Interviewer: How does a binder hold a surface that mixes acidic side chains, exposed strand backbone and a few hydrophobic patches? That is the problem posed by this site on a PB1 domain-containing protein from Umbelopsis.

The target sequence is: MLTTYLAKNGSKDVRLLLHSPQAEHWPALLGRLQRKFNDDSIHSLKYLDADGNYSIIADSEDLMVAVESITSSRAELLCWTMRYGESI

The starting minibinder is: SRPTIRELFEILRRRILRRTGRPKAAVIESALALFASRLRLYRKRAERGEEEEDEEEIERILRNAEDFAEEFERRAA

A model of the two together, with the target as the first chain:
């Protein structure tokens, strides 16, 4: 299953397409985000879960939980980058 | 009885202070946010009967948040 990540960093956003949650490790996704935003201070993603709570992706287990929670027919996850030096 | 999220926040805050000394507010707040995110999702699965709440797993979540705080402090310095 392909999963699209809509990651936002300030006024910029990017769309990343992943083949499978278990084939994509968090470090690889994080590295791609850091390159796309030219920002190596990015350490995690924040997304709004189905209960209306912000949830955090900071490792591969978090990523799998987030992907498994997607209910959108477009298989997309809207998320925001979080950086060192600012509160989540 | 199981600890409340507030009680666990106090434990985590003390552990972070012990390991890092005088961390910036963003370090504490971010570690607490990560911990809260993981604890909430874990407890939700337990409430739905998908897992049984395990003290060792809560300790793992605490430890991971402490490690995150230490790395955050290093990277934010």
């Amino acid at each position: 299953m392909l999963t699209t990540y809509l990651a936002k960093n300030g006024s910029k956003d990017v769309r990343l397409l992943l083949h499978s949650p278990q084939a994509e490790h968090w470090p690889a996704l994080l590295g791609r985000l850091q390159r796309k935003f030219n920002d190596d201070s990015i350490h995690s993603l924040k997304y709004l879960d189905a209960d209306g709570n912000y949830s955090i992706i900071a490792d591969s287990e978090d990523l799998m939980v987030a992907v498994e929670s997607i209910t959108s027919s477009r298989a997309e996850l809207l998320c925001w980058t979080m950086r060192y030096g600012e509160s989540i | 009885s199981r600890p409340t999220i507030r009680e666990l926040f106090e434990i985590l805050r003390r552990r972070i202070l012990r390991r890092t000394g005088r961390p910036k507010a963003a370090v504490i707040e971010s570690a607490l946010a990560l911990f809260a995110s993981r604890l909430r999702l874990y407890r939700k699965r337990a409430e739905r009967g998908e897992e049984e709440e395990d003290e060792e797993e809560i300790e793992r979540i605490l430890r991971n948040a402490e490690d995150f705080a230490e790395e955050f402090e290093r990277r934010a310095a």

Designer: The binder meets it with its second and third helices. All structures and binding effects here are computed, not measured. Each mutant is compared with the parent, the best design so far.

Interviewer: Binder Arg40 touches target Asn53 and hydrogen-bonds to Ser55 and the Tyr54 backbone. Binder Arg75 contacts target Tyr84 and the Asp40 backbone. Does p.Arg40Val/p.Arg75Tyr improve or spoil binding?

Designer: It badly spoils predicted binding, leaving no reliable pose. Losing the arginines' hydrogen bonds may be why.

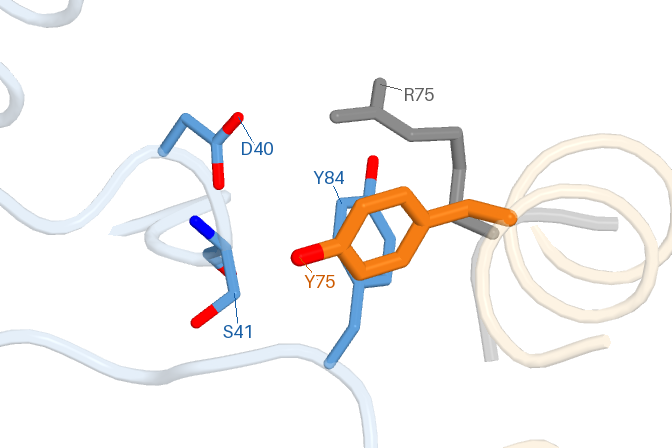
Mutation p.Arg75Tyr is laid onto the parent's pose, with the old side chain gray, the new orange, and target Asp40, Ser41 and Tyr84 blue. In every panel, a dashed line is a polar contact in that particular model; the description keeps to bonds found in a majority of the models.

Interviewer: Binder Ser37 sits against target Ser55 and hydrogen-bonds to the Ile56 backbone, while binder Phe72 rests on target His43, Tyr84 and Gly85. What consequence does p.Ser37Val/p.Phe72Tyr have?

Designer: Modelled binding becomes much weaker, with no convincing placement. Valine lacks serine's hydroxyl, though either mutation could be responsible.

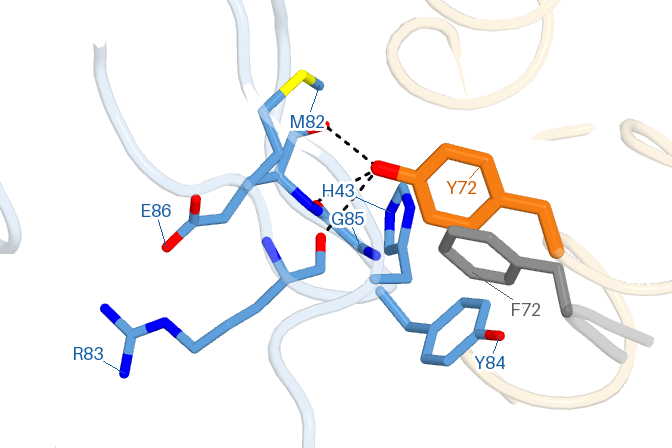
Mutation p.Phe72Tyr is shown with target His43, Tyr84 and Gly85.

Interviewer: Binder Arg38 forms salt bridges with target Asp59 and Asp62. After p.Arg38Lys/p.Arg40Tyr, which also replaces the arginine on the target strand, does the binder attach better?

Designer: No, it is predicted to attach far less well, its position uncertain. Lysine keeps the charge, so I suspect the tyrosine.

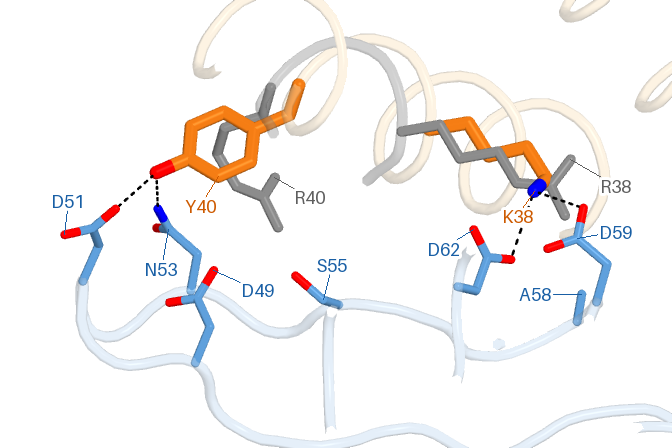
Mutations p.Arg38Lys/p.Arg40Tyr appear with target Asn53, Ser55, Asp59 and Asp62.

Interviewer: Binder Phe68 leans on target His43. Is p.Arg38His/p.Phe68Ala, changing it and the salt-bridging arginine, expected to increase affinity?

Designer: No, a large decrease is expected, and no dependable complex emerges. Histidine is mostly neutral and alanine small, so charge pairing and packing may both suffer.

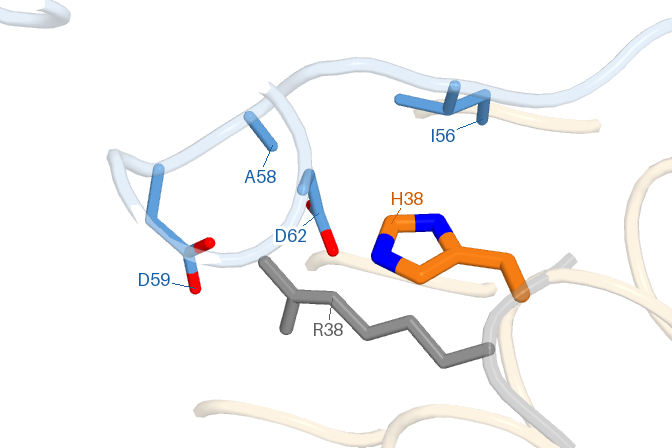
Mutation p.Arg38His is shown with target Asp59 and Asp62.

Interviewer: Binder Arg60 pairs with target Glu61, and binder Arg75 reaches target Asp40 and Tyr84. Is p.Arg60Ile/p.Arg75Leu an upgrade?

Designer: No, it is a steep predicted downgrade, without a settled pose. Removing positive charges plausibly hurts against an acidic surface.

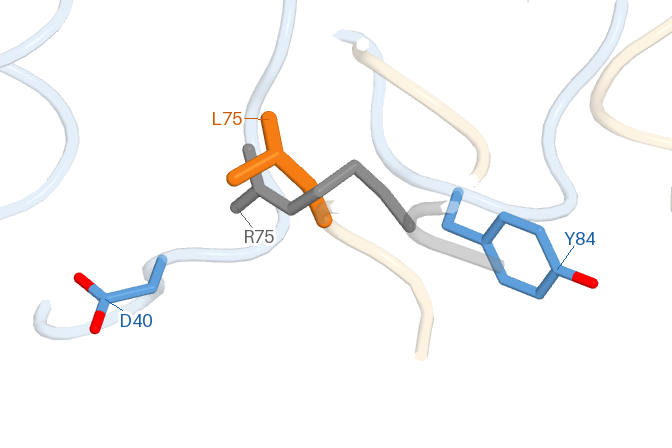
Mutation p.Arg75Leu appears with target Asp40 and Tyr84.

Interviewer: Binder Ala33 touches target Ile88. Would p.Ala33Ser/p.Arg38Lys, again changing the aspartates' partner, be worth keeping?

Designer: Not especially; computed binding barely changes, and the parent stays. Ser33 still meets target Ile88, and Lys38 keeps the salt bridges. That strengthens my earlier suspicion of binder Tyr40.

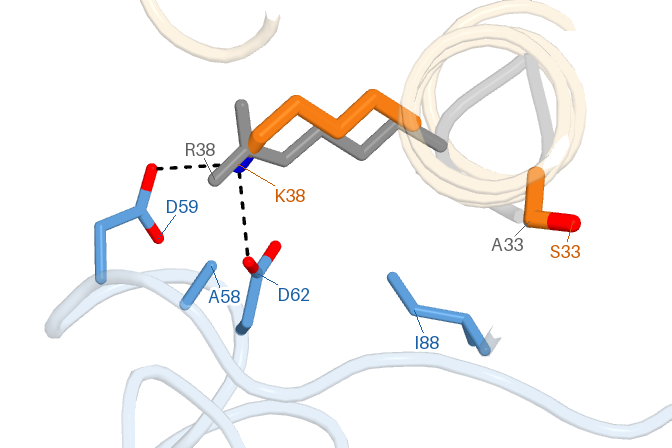
Mutations p.Ala33Ser/p.Arg38Lys are shown with target Asp59, Asp62 and Ile88.

Interviewer: Binder Ala26 grazes target Glu86 and Ser87, while binder Glu73 makes no lasting contact. Does p.Ala26Thr/p.Glu73Gln tend to help or harm binding?

Designer: It helps in the prediction, and this becomes the parent. Thr26 also brushes target Gly85, Gln73 stays clear, and binder Phe68 gains target Ile88. A closer fit to the loop or less negative charge could explain it.

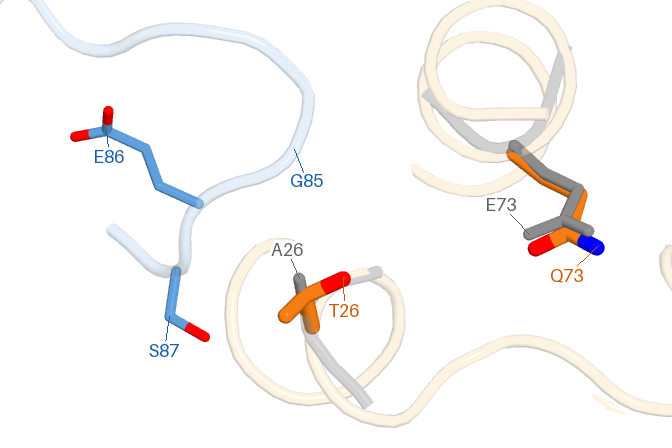
Mutations p.Ala26Thr/p.Glu73Gln appear with target Gly85, Glu86 and Ser87.

Interviewer: Binder Arg40 now also pairs with target Asp49, and binder Arg75 retains target Asp40 and Tyr84. What does p.Arg40Phe/p.Arg75Glu do to binding?

Designer: Predicted binding becomes far weaker, with no trustworthy arrangement. Phenylalanine cannot replace arginine's polar contacts, and glutamate may be repelled by the target's acids.

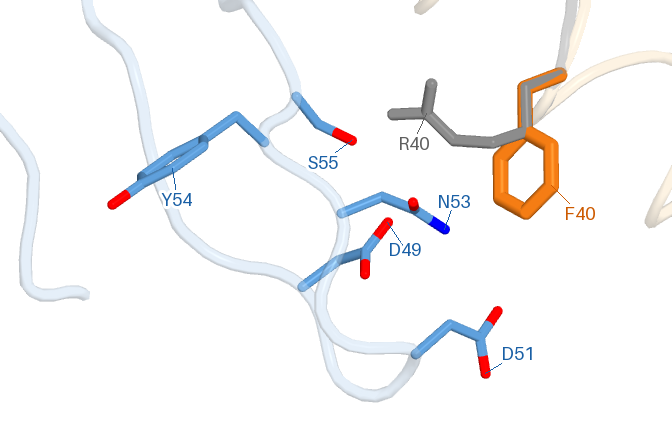
Mutation p.Arg40Phe is laid onto the parent's pose with target Asp49, Asn53, Tyr54 and Ser55.

Interviewer: Binder Phe72 lies against target His43 and Tyr84. Does the binder attach better after p.Phe72Leu?

Designer: No, it is modelled to attach about as before, so the parent stays. Leucine keeps those partners, suggesting the ring is dispensable. Binder Thr26 settles onto target Gly85, while binder Ser30 and Ala33 lose target Ile88.

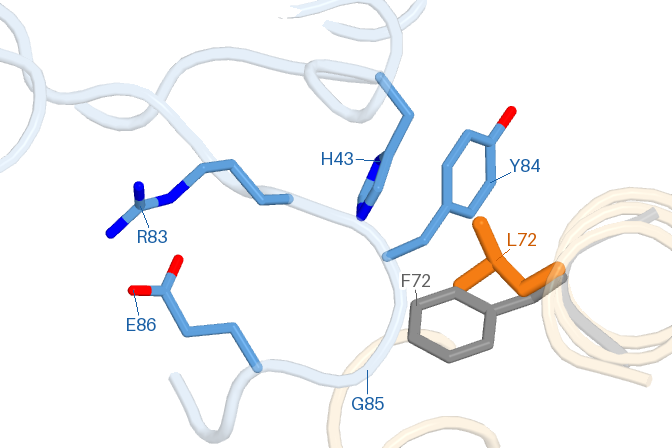
Mutation p.Phe72Leu is shown with target His43 and Tyr84.

Interviewer: Binder Leu41 skims target Tyr47, Asp49, Ser55 and Val65, and binder Glu71 just reaches target Tyr84. Should p.Leu41Asn/p.Glu71Phe raise affinity?

Designer: No, a large drop is expected. Asn41 meets target Val65 and Phe71 meets target Tyr84, while binder Ser30 and Arg40 lose bonds to target Ile88 and Asp49, respectively. These contacts don't explain so large a drop.

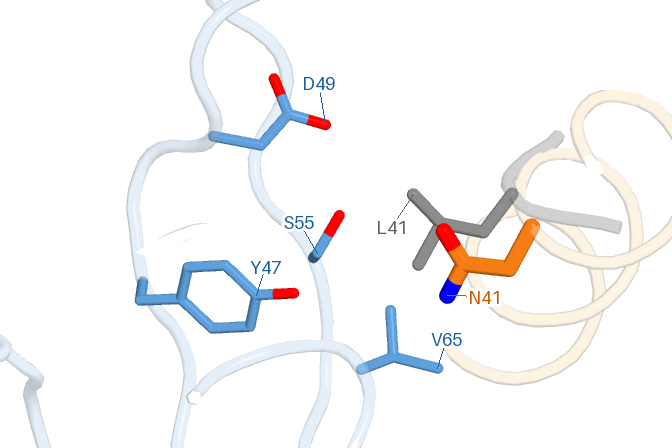
Mutation p.Leu41Asn appears with target Tyr47, Asp49, Ser55 and Val65.

Interviewer: Binder Arg38 holds target Asp59 and Asp62, and binder Phe68 spans target His43 and Ile88. Is p.Arg38Lys/p.Phe68Asn an upgrade over the parent?

Designer: No, it is a predicted downgrade. Lys38 keeps the bridges and adds target Glu61, but Asn68 finds no stable partner, and binder Ser30 loses target Ile88. Since lysine is tolerated in an earlier mutant, losing the ring is the likelier cause.

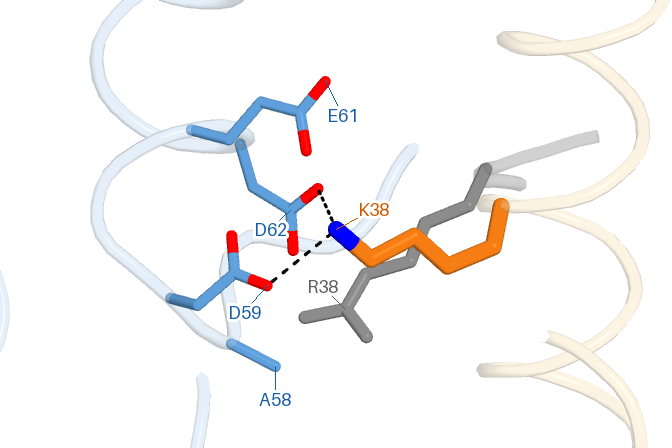
Mutation p.Arg38Lys is shown with target Asp59, Glu61 and Asp62.

Interviewer: Binder Ser37 and Arg40 hydrogen-bond to the target backbone at Ile56 and Tyr54, respectively. Would p.Ser37Trp/p.Arg40Ala be worth adopting?

Designer: No, computed binding declines sharply, and the docking is unresolved. Tryptophan probably crowds the strand, while alanine cannot reach it.

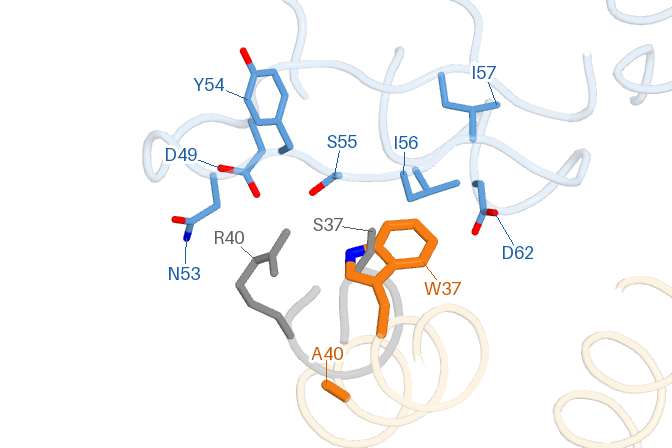
Mutations p.Ser37Trp/p.Arg40Ala appear with target Tyr54, Ser55 and Ile56.

Interviewer: Binder Ser30 touches target Ile88 and bonds to its backbone, and binder Phe72 still meets target His43 and Tyr84. Does p.Ser30Asn/p.Phe72Leu improve or spoil binding?

Designer: It improves predicted binding, and both mutations carry forward. Asn30 hydrogen-bonds to the target's Glu86 backbone and Leu72 keeps the ring's partners, though binder Phe68 loses target Ile88 and binder Arg75 its backbone bond. Leucine alone is neutral, so asparagine probably makes the difference, perhaps because its longer side chain suits the loop.

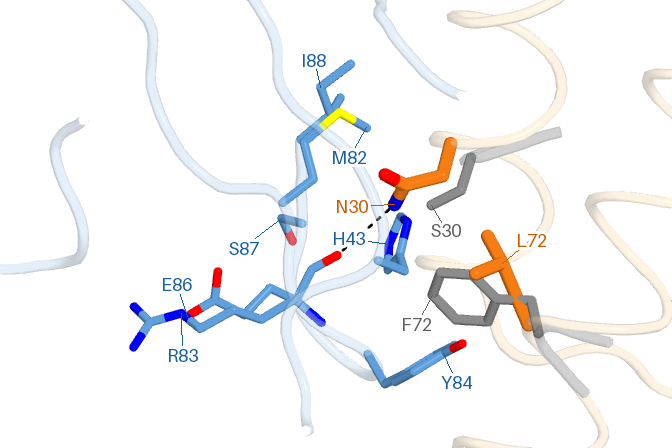
Mutations p.Ser30Asn/p.Phe72Leu are shown with target His43, Tyr84, Glu86 and Ile88.

Interviewer: Binder Leu41 now rests on target Val65. What follows from p.Leu41Arg?

Designer: Modelled binding becomes stronger, making this the parent. Arg41 still touches target Val65 and adds a salt bridge to Asp62. That apparently outweighs binder Arg40 losing its bonds to target Asp49 and Ser55.

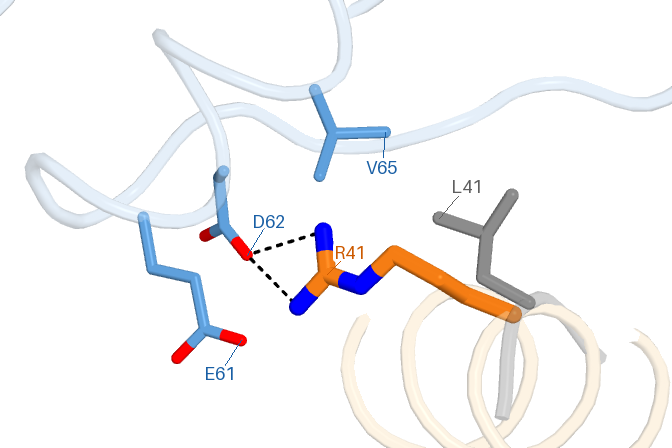
Mutation p.Leu41Arg appears with target Glu61, Asp62 and Val65.

Interviewer: Binder Arg40 retains target Asn53 and the Tyr54 backbone. With p.Arg40Phe alone, does the binder attach better?

Designer: No, predicted attachment is far poorer. Phe40 makes no persistent contact, and binder Thr26 loses its packing against target Ser87. This isolates position 40, where arginine's charge and backbone hydrogen bond probably matter.

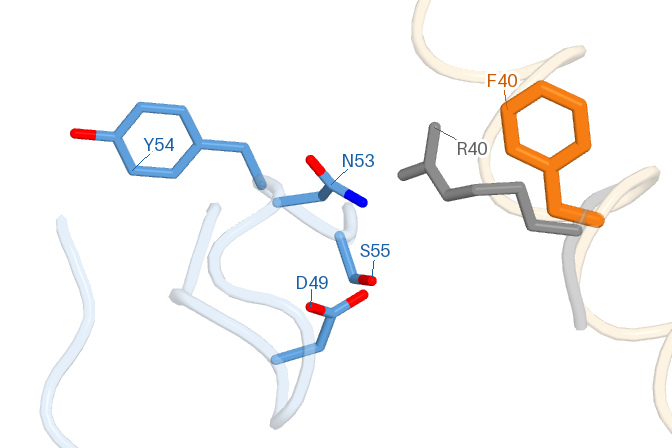
Mutation p.Arg40Phe is shown with target Asp49, Asn53, Tyr54 and Ser55.

Interviewer: Binder Leu34 lies on target Ile56. Is p.Leu34Phe/p.Arg40Gln, which also changes that strand-binding arginine, expected to increase affinity?

Designer: No, a large decrease is expected, with no credible pose. Glutamine is shorter and uncharged, and phenylalanine may crowd target Ile56, but their effects cannot be separated.

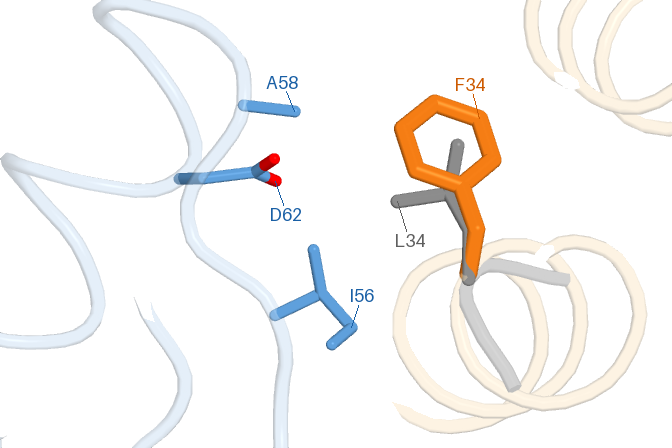
Mutation p.Leu34Phe appears with target Ile56, Ala58 and Asp62.

Interviewer: Which design comes out best?

Designer: The one carrying p.Ala26Thr/p.Ser30Asn/p.Leu41Arg/p.Phe72Leu/p.Glu73Gln. It is predicted to bind far better than the start, with a confidently modelled interface.

Its sequence is: SRPTIRELFEILRRRILRRTGRPKATVIENALALFASRLRRYRKRAERGEEEEDEEEIERILRNAEDFAEELQRRAA

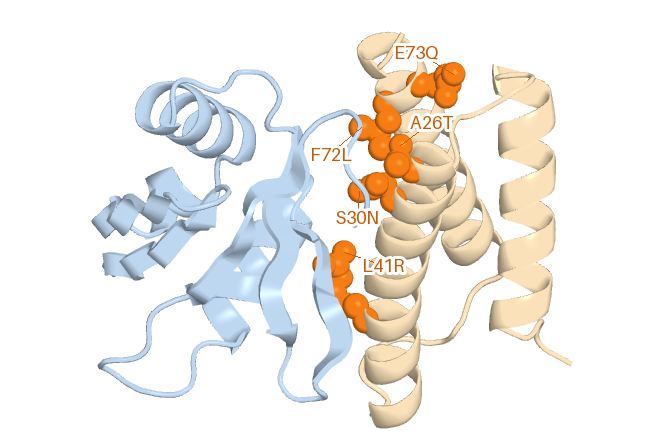
The final complex shows the target in pale blue and the binder in pale orange, with mutated side chains as orange spheres.

Interviewer: What does this target want from a binder?

Designer: The predictions favor a positively charged second helix. Binder Arg40, bonding to the target's Tyr54 backbone, has the clearest support, since every mutant replacing it fares far worse. Arginine or lysine at binder position 38 pairs with target Asp59 and Asp62, arginine at 41 serves both target Asp62 and Val65, and binder Lys44, never varied, meets target Asp51.

They also favor keeping the binder's small Ala33 and Ser37 and aliphatic Leu34 around target Ile56, with polar binder Thr26 and Asn30 along the target's terminal loop. On the third helix, Phe68, leucine or phenylalanine at 72, and Arg75 cover target His43 and Tyr84.

They disfavor stripping positive charge from the interface, adding bulk at binder position 37 and removing the ring at 68. Apart from Arg40, however, those warnings rest on paired mutations.